# Fitting a helical minibinder to a transposase zinc-ribbon domain-containing protein

This site mixes two kinds of chemistry. Leucine, isoleucine and tyrosine side chains offer surface to bury, but they lie among charged groups, which give up water at a cost unless they find a partner. A binder has to reconcile the two. The target is a transposase zinc-ribbon domain-containing protein from Lactobacillaceae, possibly just one domain of it, and the binder has 71 residues. All structures and binding outcomes here come from structure prediction, not measurement.

Target sequence: MKLIEDYPKLNIKRLELSKYYQPSSVTWHDKSIAIATTSPNYGGVRHWLVCPVCQQRRTALYYVSHSVTCRQCGNLYYTYQDNKANRDIICKALALDIQLNKQLRAINPVECNILPPNYIGYINVSKPKGMHWTTYERKLGKVHQLIDELSTILGVYKRLRKQHGNEIAKQLDKAQGRIYTA

Starting binder: HRLSRREKRRAWRRAYGAIEYRLHEAIDRVLARAERRGLDVSDPGVIGAFLAALHQFVPDLERARREIDRA

A model of the two together, with the target as the first chain:
Amino acid sequence: MKLIEDYPKLNIKRLELSKYYQPSSVTWHDKSIAIATTSPNYGGVRHWLVCPVCQQRRTALYYVSHSVTCRQCGNLYYTYQDNKANRDIICKALALDIQLNKQLRAINPVECNILPPNYIGYINVSKPKGMHWTTYERKLGKVHQLIDELSTILGVYKRLRKQHGNEIAKQLDKAQGRIYTA
Amino acid sequence: HRLSRREKRRAWRRAYGAIEYRLHEAIDRVLARAERRGLDVSDPGVIGAFLAALHQFVPDLERARREIDRA
């Protein structure tokens, strides 16, 4: 699997194009890359890199196996797609979410049908009529345990995302490549 | 032209990765918003927003997974 972060990237922003500086092409890694221009409805111009392989307008191209391609033509994937730990964390969070939903519905199914538990900003259900308070508090204890597990998962995810961001920044600094204009 | 079984599998693997990437971006936005508000990952609102991001993308991820397995 080819990871996008492992390949040199040319973003259109690196060319610093403007109304007064817009060459028809640039040379990057000894490949000629066409620049396309479009005119938005509200005026001005927008610049694009043209993928040498598919001829589509792109904001970024990559140097892949001696060729310049877009992400799609190079079959590039994002680093976290290949990271089993990130996939396992997302899968574990989804499993906990299923259990959480099941527990909330077991406490108050009528309320869950009206306002699904995954509704923004709040994870709780009211005590239903006819349930003893001690039973309700015990069942909510399980809900809070699942929320604590989700908090742990999100904390681990946050740490891993910070590590990946630092690695990406280091690799980009090494692999910029020189750009020449026509 | 009809896609081969191998080509369909590759296309759905690519779709799965794109959806997973958007999920990661959504989670990163939840974490960034929490940090600006001085909240950590134990905050109930932060967990709610995290679950909302999962629910936004889970149906599409599950569909893509099924299509990969069928191919």

The binder presents two helices and a connecting loop. Its first helix meets target Tyr78, Tyr80, Ile90, Leu154, Tyr157 and Arg161, while its second lies against target Ala93, Leu94, Asp97, Ile123 and Leu150. Every replacement is in the binder, and each mutant is made from and compared with the running best, initially the starting design.

## 1. Positions 18, 21 and 31

The mutant carrying p.Ala18Gly, p.Tyr21Arg and p.Leu31Val ranks far lower and cannot be placed reliably on the target. Binder Tyr21 ordinarily touches target Tyr78 and Tyr80, and Leu31 fits against target Leu154, Tyr157 and Lys158. Valine has less reach, and glycine may loosen the first helix, but these possible causes cannot be separated.

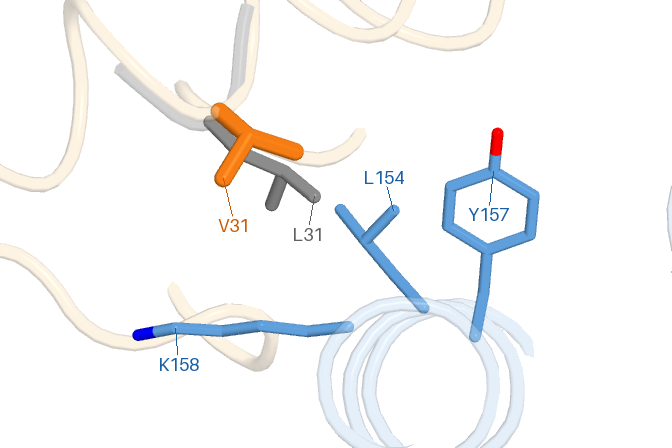
The p.Leu31Val mutant laid onto the earlier pose near target Leu154, Tyr157 and Lys158, with the old side chain gray, the new one orange and target residues blue. The close-ups each come from a single predicted structure, whose polar contacts are dashed; the text follows the consensus of the predictions, so the two can differ.

## 2. Positions 20, 21 and 28

Together, p.Glu20Asp, p.Tyr21Phe and p.Asp28Arg are expected to hurt. The binder shifts, and positions 20 and 21 leave the target's tyrosines. Binder Asp28 has a salt bridge to target Arg161, whereas arginine only grazes it. Trading opposite charges for like ones is a plausible contributor.

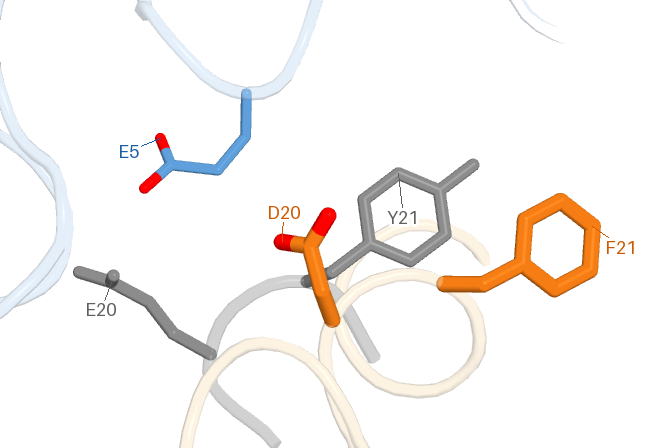
Replacements p.Tyr21Phe and p.Glu20Asp with target Glu5, the old binder laid onto the new pose.

## 3. Positions 10 and 54

With p.Arg10Gln and p.Leu54Val, the ranking is essentially unchanged, and neither is kept. Binder Arg10 gives up only a faint touch on target Tyr77, and Val54 still covers target Ala93 and Leu94. Binder Glu20 and Tyr21 lose their packing on target tyrosines without an overall penalty, suggesting that it is dispensable.

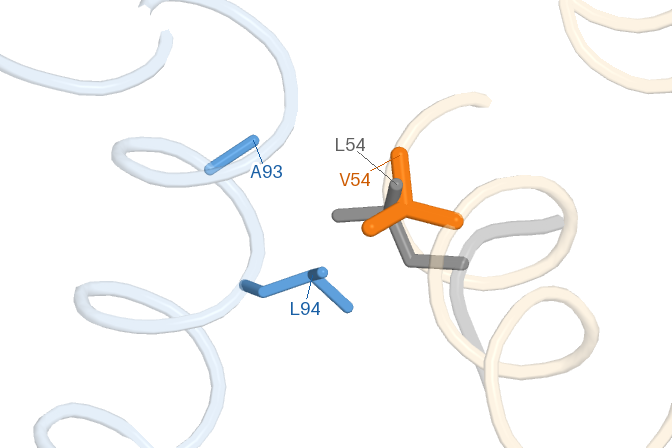
Replacement p.Leu54Val beside target Ala93 and Leu94.

## 4. Positions 22 and 24

The calculation disfavors p.Arg22Trp with p.His24Met. Binder position 22 makes no lasting contact either way. Met24 packs against target Ile90 and Tyr157 and retains the backbone hydrogen bond, but loses histidine's other hydrogen bond to Tyr157 and its contact with target Tyr80. The added nonpolar contact may not repay that polar loss.

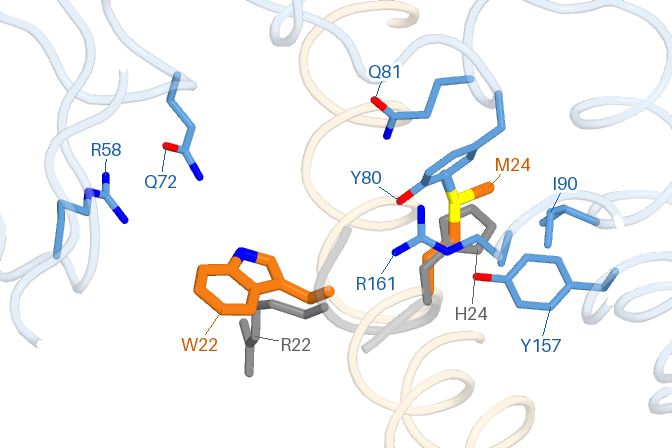
Replacements p.His24Met and p.Arg22Trp with target residues including Tyr80, Ile90 and Tyr157.

## 5. Positions 10, 28 and 55

Combining p.Arg10Tyr, p.Asp28Gln and p.His55Tyr is expected to give a weaker binder. In a shifted pose, binder Tyr10 has no steady partner, and Gln28 hydrogen-bonds to the backbone of target Tyr157 but cannot form the salt bridge with Arg161. On the second helix, binder His55 hydrogen-bonds to target Asp97 and Asn118, while tyrosine merely brushes Asp97. Two polar anchors thus appear to suffer at once.

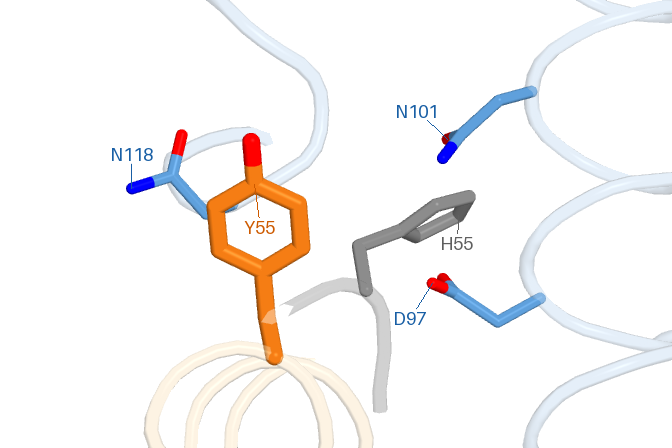
Replacement p.His55Tyr near target Asp97, Asn101 and Asn118.

## 6. Positions 20 and 23

The pair p.Glu20Asp and p.Leu23Phe ranks lower. Binder Phe23 meets target Ile90 as leucine does, and the shorter Asp20 misses target Tyr80. The pose moves, drawing binder Ile47 off target Ile123 and binder Val58 off target Leu94. The bulkier ring may be disturbing the fit at a distance.

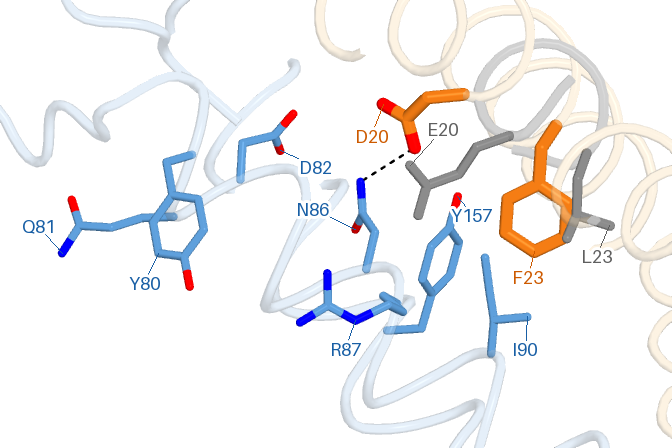
Replacements p.Glu20Asp and p.Leu23Phe with target residues including Tyr80, Arg87 and Ile90.

## 7. Positions 14, 27 and 55

Introducing p.Arg14Thr, p.Ile27Arg and p.His55Met is expected to hurt greatly, and no dependable complex emerges. Binder Arg14 is peripheral, but Ile27 rests on target Tyr157, where arginine would bring a long, charged chain close to target Arg161. Methionine also cannot reproduce the hydrogen bonds of binder His55. Either could contribute.

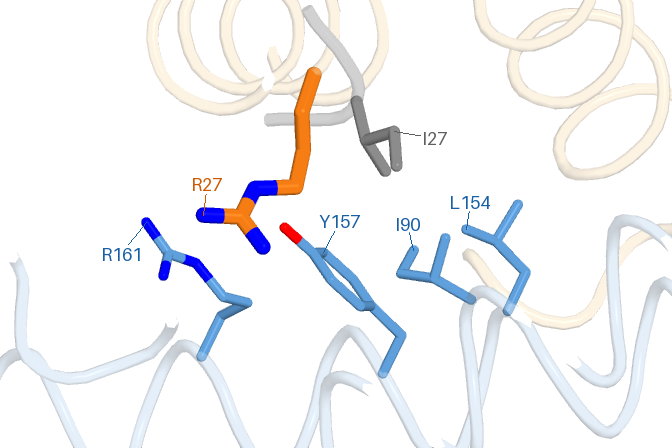
The p.Ile27Arg mutant laid onto the earlier pose near target Ile90, Leu154, Tyr157 and Arg161.

## 8. Positions 51 and 55

The calculation favors p.Leu51Val with p.His55Arg, and this mutant becomes the running best. Binder Arg55 forms a salt bridge with target Asp97 in place of histidine's hydrogen bonds. One turn away, binder position 51 leaves target Asp97 and Leu150, and as the pose shifts both new residues touch target Ile114. A reasonable reading is that valine uncovers the carboxylate while arginine supplies its countercharge.

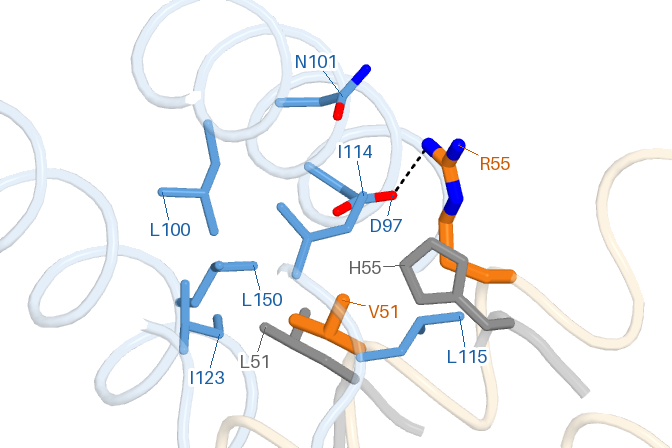
Replacements p.His55Arg and p.Leu51Val with target residues including Asp97, Ile114 and Leu150.

## 9. Positions 27, 30 and 44

A much weaker binder is expected from p.Ile27Trp, p.Val30Phe and p.Pro44Trp, and its placement is uncertain. Of the original binder residues, only Ile27 packs firmly, against target Tyr157; Val30 has no steady contact, and Pro44 skims target Gly121 and Tyr122. The large rings may crowd the interface or the binder's own fold.

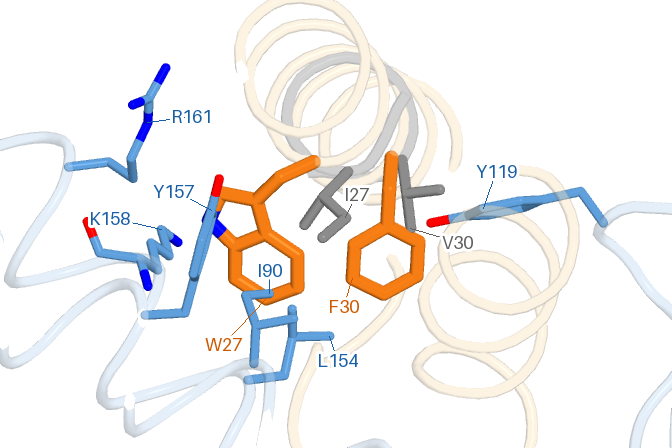
The mutant with p.Ile27Trp and p.Val30Phe laid onto the earlier pose near target Leu154, Tyr157 and Arg161.

## 10. Positions 31 and 55

Replacements p.Leu31Phe and p.Arg55Glu are strongly disfavored by the calculation, which finds no convincing arrangement. Glutamate would face target Asp97 with a like charge where binder Arg55 makes a salt bridge. Phenylalanine meanwhile puts a rigid ring into leucine's seat on target Leu154 and Tyr157, so charge reversal need not be the whole explanation.

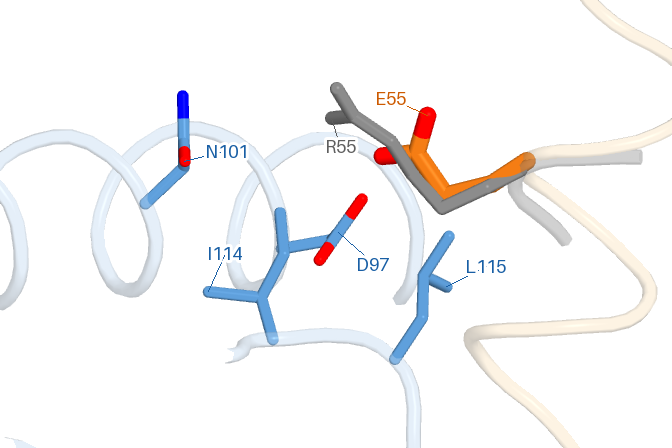
The p.Arg55Glu mutant laid onto the earlier pose near target Asp97, Asn101, Ile114 and Leu115.

## 11. Positions 13, 44 and 59

The set p.Arg13Ala, p.Pro44Leu and p.Pro59Arg is expected to help, and all three enter the running best. Binder Leu44 reaches target Ile147, improving on proline's glancing contacts, and a shift brings binder Phe57 onto target Leu94. Positions 13 and 59 have no steady partners here, although removing prolines could let the second helix settle differently. No single replacement can take the credit.

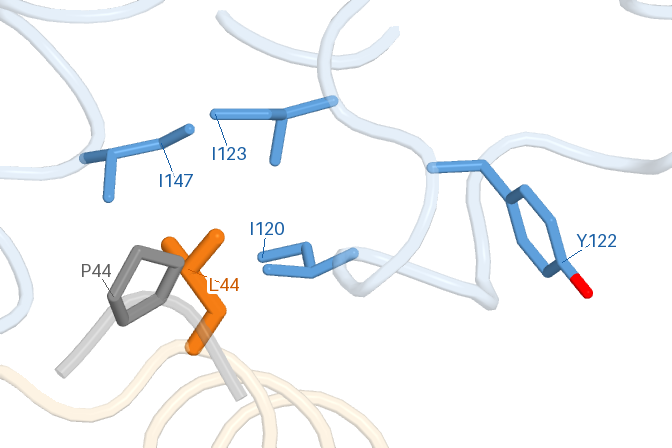
Replacement p.Pro44Leu with target Ile120, Tyr122, Ile123 and Ile147.

## 12. Positions 28 and 31

With p.Asp28Leu and p.Leu31Met, the mutant ranks much lower. Binder position 28 loses its salt bridge to target Arg161, and Met31 keeps target Leu154 and Lys158 but misses Tyr157. The pose shifts, breaking the backbone hydrogen bond from binder Ser42 to target Ser151 and parting binder Phe50 from target Ala93. Loosening the first helix seems to unsettle the loop and second helix too.

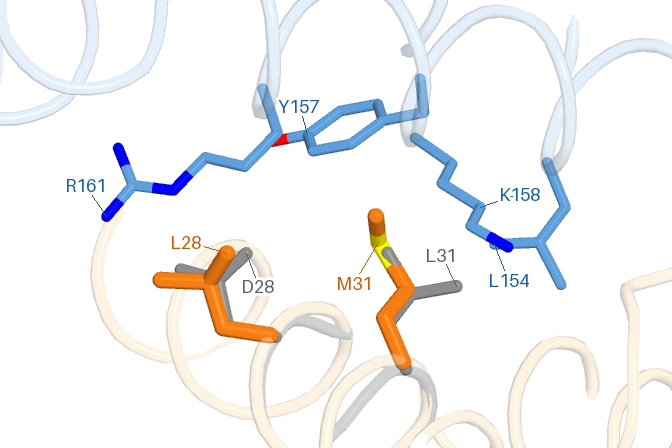
Replacements p.Leu31Met and p.Asp28Leu with target Leu154, Tyr157, Lys158 and Arg161, the old binder laid onto the new pose.

## 13. Positions 9 and 47

Adding p.Arg9Glu and p.Ile47Val is expected to give a stronger binder, which becomes the running best. Binder Val47 keeps target Ile147 and Ser151 and exchanges Leu150 for Ile123, so a slightly smaller nonpolar group may sit better. Position 9 has no steady target contact, and any effect of its charge reversal is not explained by the contacts.

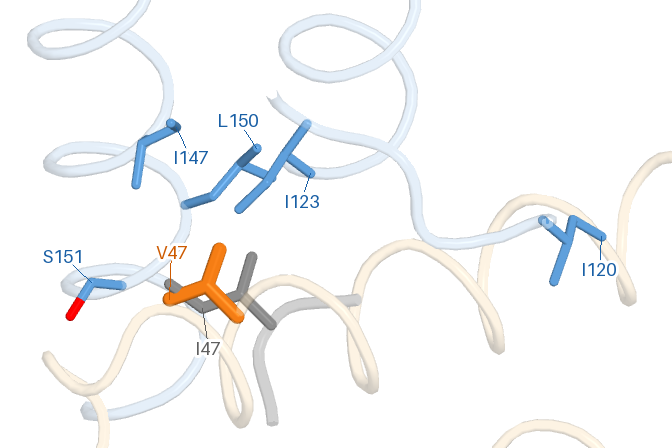
Replacement p.Ile47Val with target Ile120, Ile123, Ile147, Leu150 and Ser151.

## 14. Positions 47 and 48

The calculation strongly disfavors p.Val47Ser with p.Gly48Arg, and the binder adopts a different pose. Its Ser47 touches only target Leu150, abandoning valine's partners. Binder Gly48 lies lightly against target Gly121 and Ile123, whereas arginine grazes target Asn101, Cys112 and Pro117. Lost nonpolar surface and added bulk could both unseat the helix.

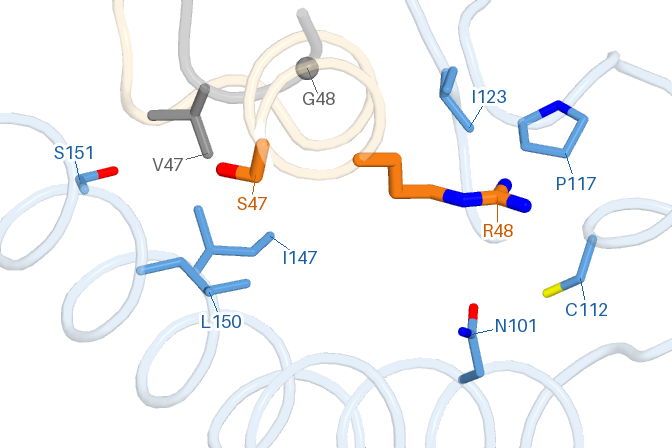
Replacements p.Val47Ser and p.Gly48Arg with target residues including Pro117, Ile123, Ile147 and Leu150.

## 15. Positions 31, 50 and 52

Together, p.Leu31Met, p.Phe50His and p.Ala52Gly are expected to hurt considerably. Binder Met31 again misses target Tyr157. The smaller, more polar His50 keeps target Leu154 but loses Ala93, and Gly52 lacks the methyl group that touches target Ile120. Binder Arg55 also slips off Ile120. The likely cost is thinner nonpolar packing across both helices.

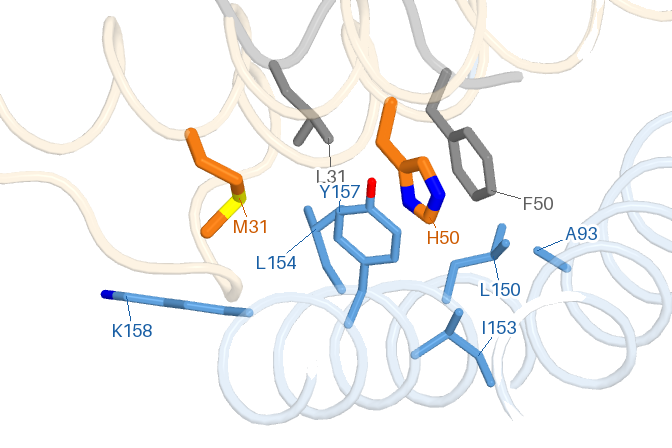
Replacements p.Phe50His and p.Leu31Met with target residues including Ala93, Leu154 and Tyr157.

## 16. Positions 44, 48 and 51

The mutant with p.Leu44Pro, p.Gly48Ala and p.Val51Leu ranks lower. Binder Pro44 loses what is by now a light touch on target Ile147. Ala48 packs on target Ile123, but binder positions 47 and 51 both leave it, with Leu51 returning to target Asp97 and Leu150. Binder Arg55 loses a hydrogen bond to target Asn101. This is consistent with small residues suiting this face, though the effects are entangled.

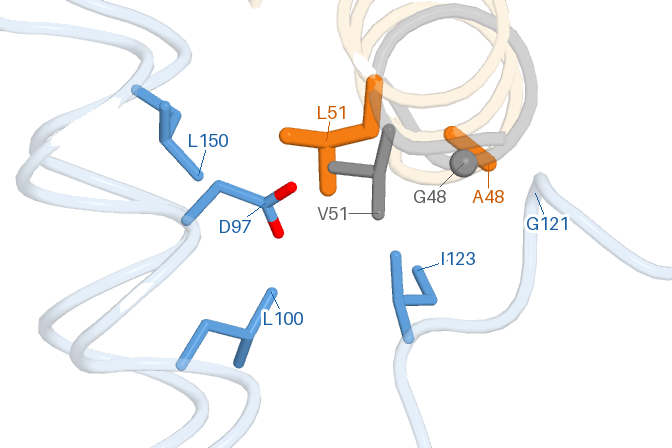
Replacements p.Val51Leu and p.Gly48Ala with target Asp97, Leu100, Gly121, Ile123 and Leu150.

## 17. Positions 31 and 50

Pairing p.Leu31Trp with p.Phe50Val is expected to give a far weaker binder, with no trustworthy pose. Binder Leu31 and Phe50 both rest on target Leu154, from different helices. Enlarging one evidently does not make up for shrinking the other, perhaps because shape matters more than total volume.

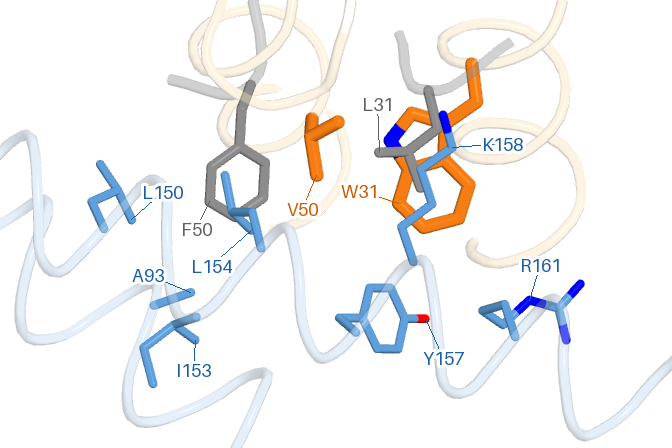
The mutant with p.Leu31Trp and p.Phe50Val laid onto the earlier pose near target Ala93, Leu154 and Tyr157.

## What this target wants

The overall best is mutant 13, which carries p.Arg9Glu, p.Arg13Ala, p.Pro44Leu, p.Ile47Val, p.Leu51Val, p.His55Arg and p.Pro59Arg. It ranks far higher than the start, with a confidently predicted interface.

Final binder: HRLSRREKERAWARAYGAIEYRLHEAIDRVLARAERRGLDVSDLGVVGAFVAALRQFVRDLERARREIDRA

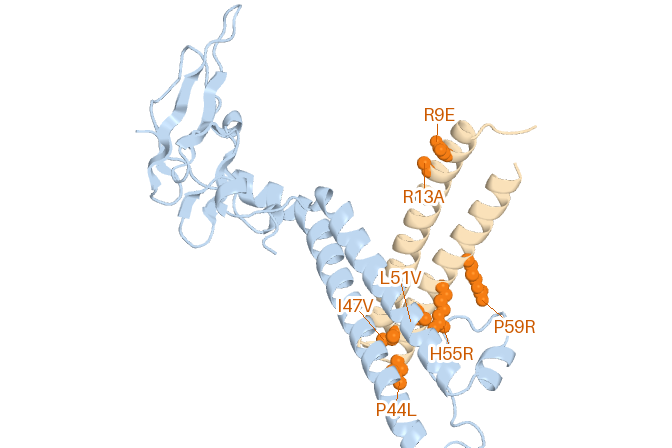
The whole final complex, with the target pale blue, the binder pale orange and side chains that differ from the start as orange spheres.

The predictions favor a nonpolar center with matched charges on either side. Binder Leu23, Ile27, Leu31 and Phe50 cover target Ile90, Ala93, Leu154 and Tyr157. Every mutant altering position 27, 31 or 50 ranks far lower, although none changes one alone. On the second helix, compact valines at 47 and 51 suit target Ile123, binder Ala52 meets target Ile120, and position 54 accepts leucine or valine against target Ala93 and Leu94.

The favored polar groups are binder Asp28 opposite target Arg161, binder His24 hydrogen-bonded to target Tyr157, and binder Arg55, which pairs with target Asp97 and hydrogen-bonds to Asn101 and the backbone of Ile120 and Tyr122. The binder's loop adds backbone hydrogen bonds from Val41 and Ser42 to target Ser151.

The predictions argue against like charges facing target Asp97 or Arg161, larger side chains at binder positions 23, 27, 31 and 48, and polar residues at 47 and 50. Since replacements always come in groups, these preferences remain inferences.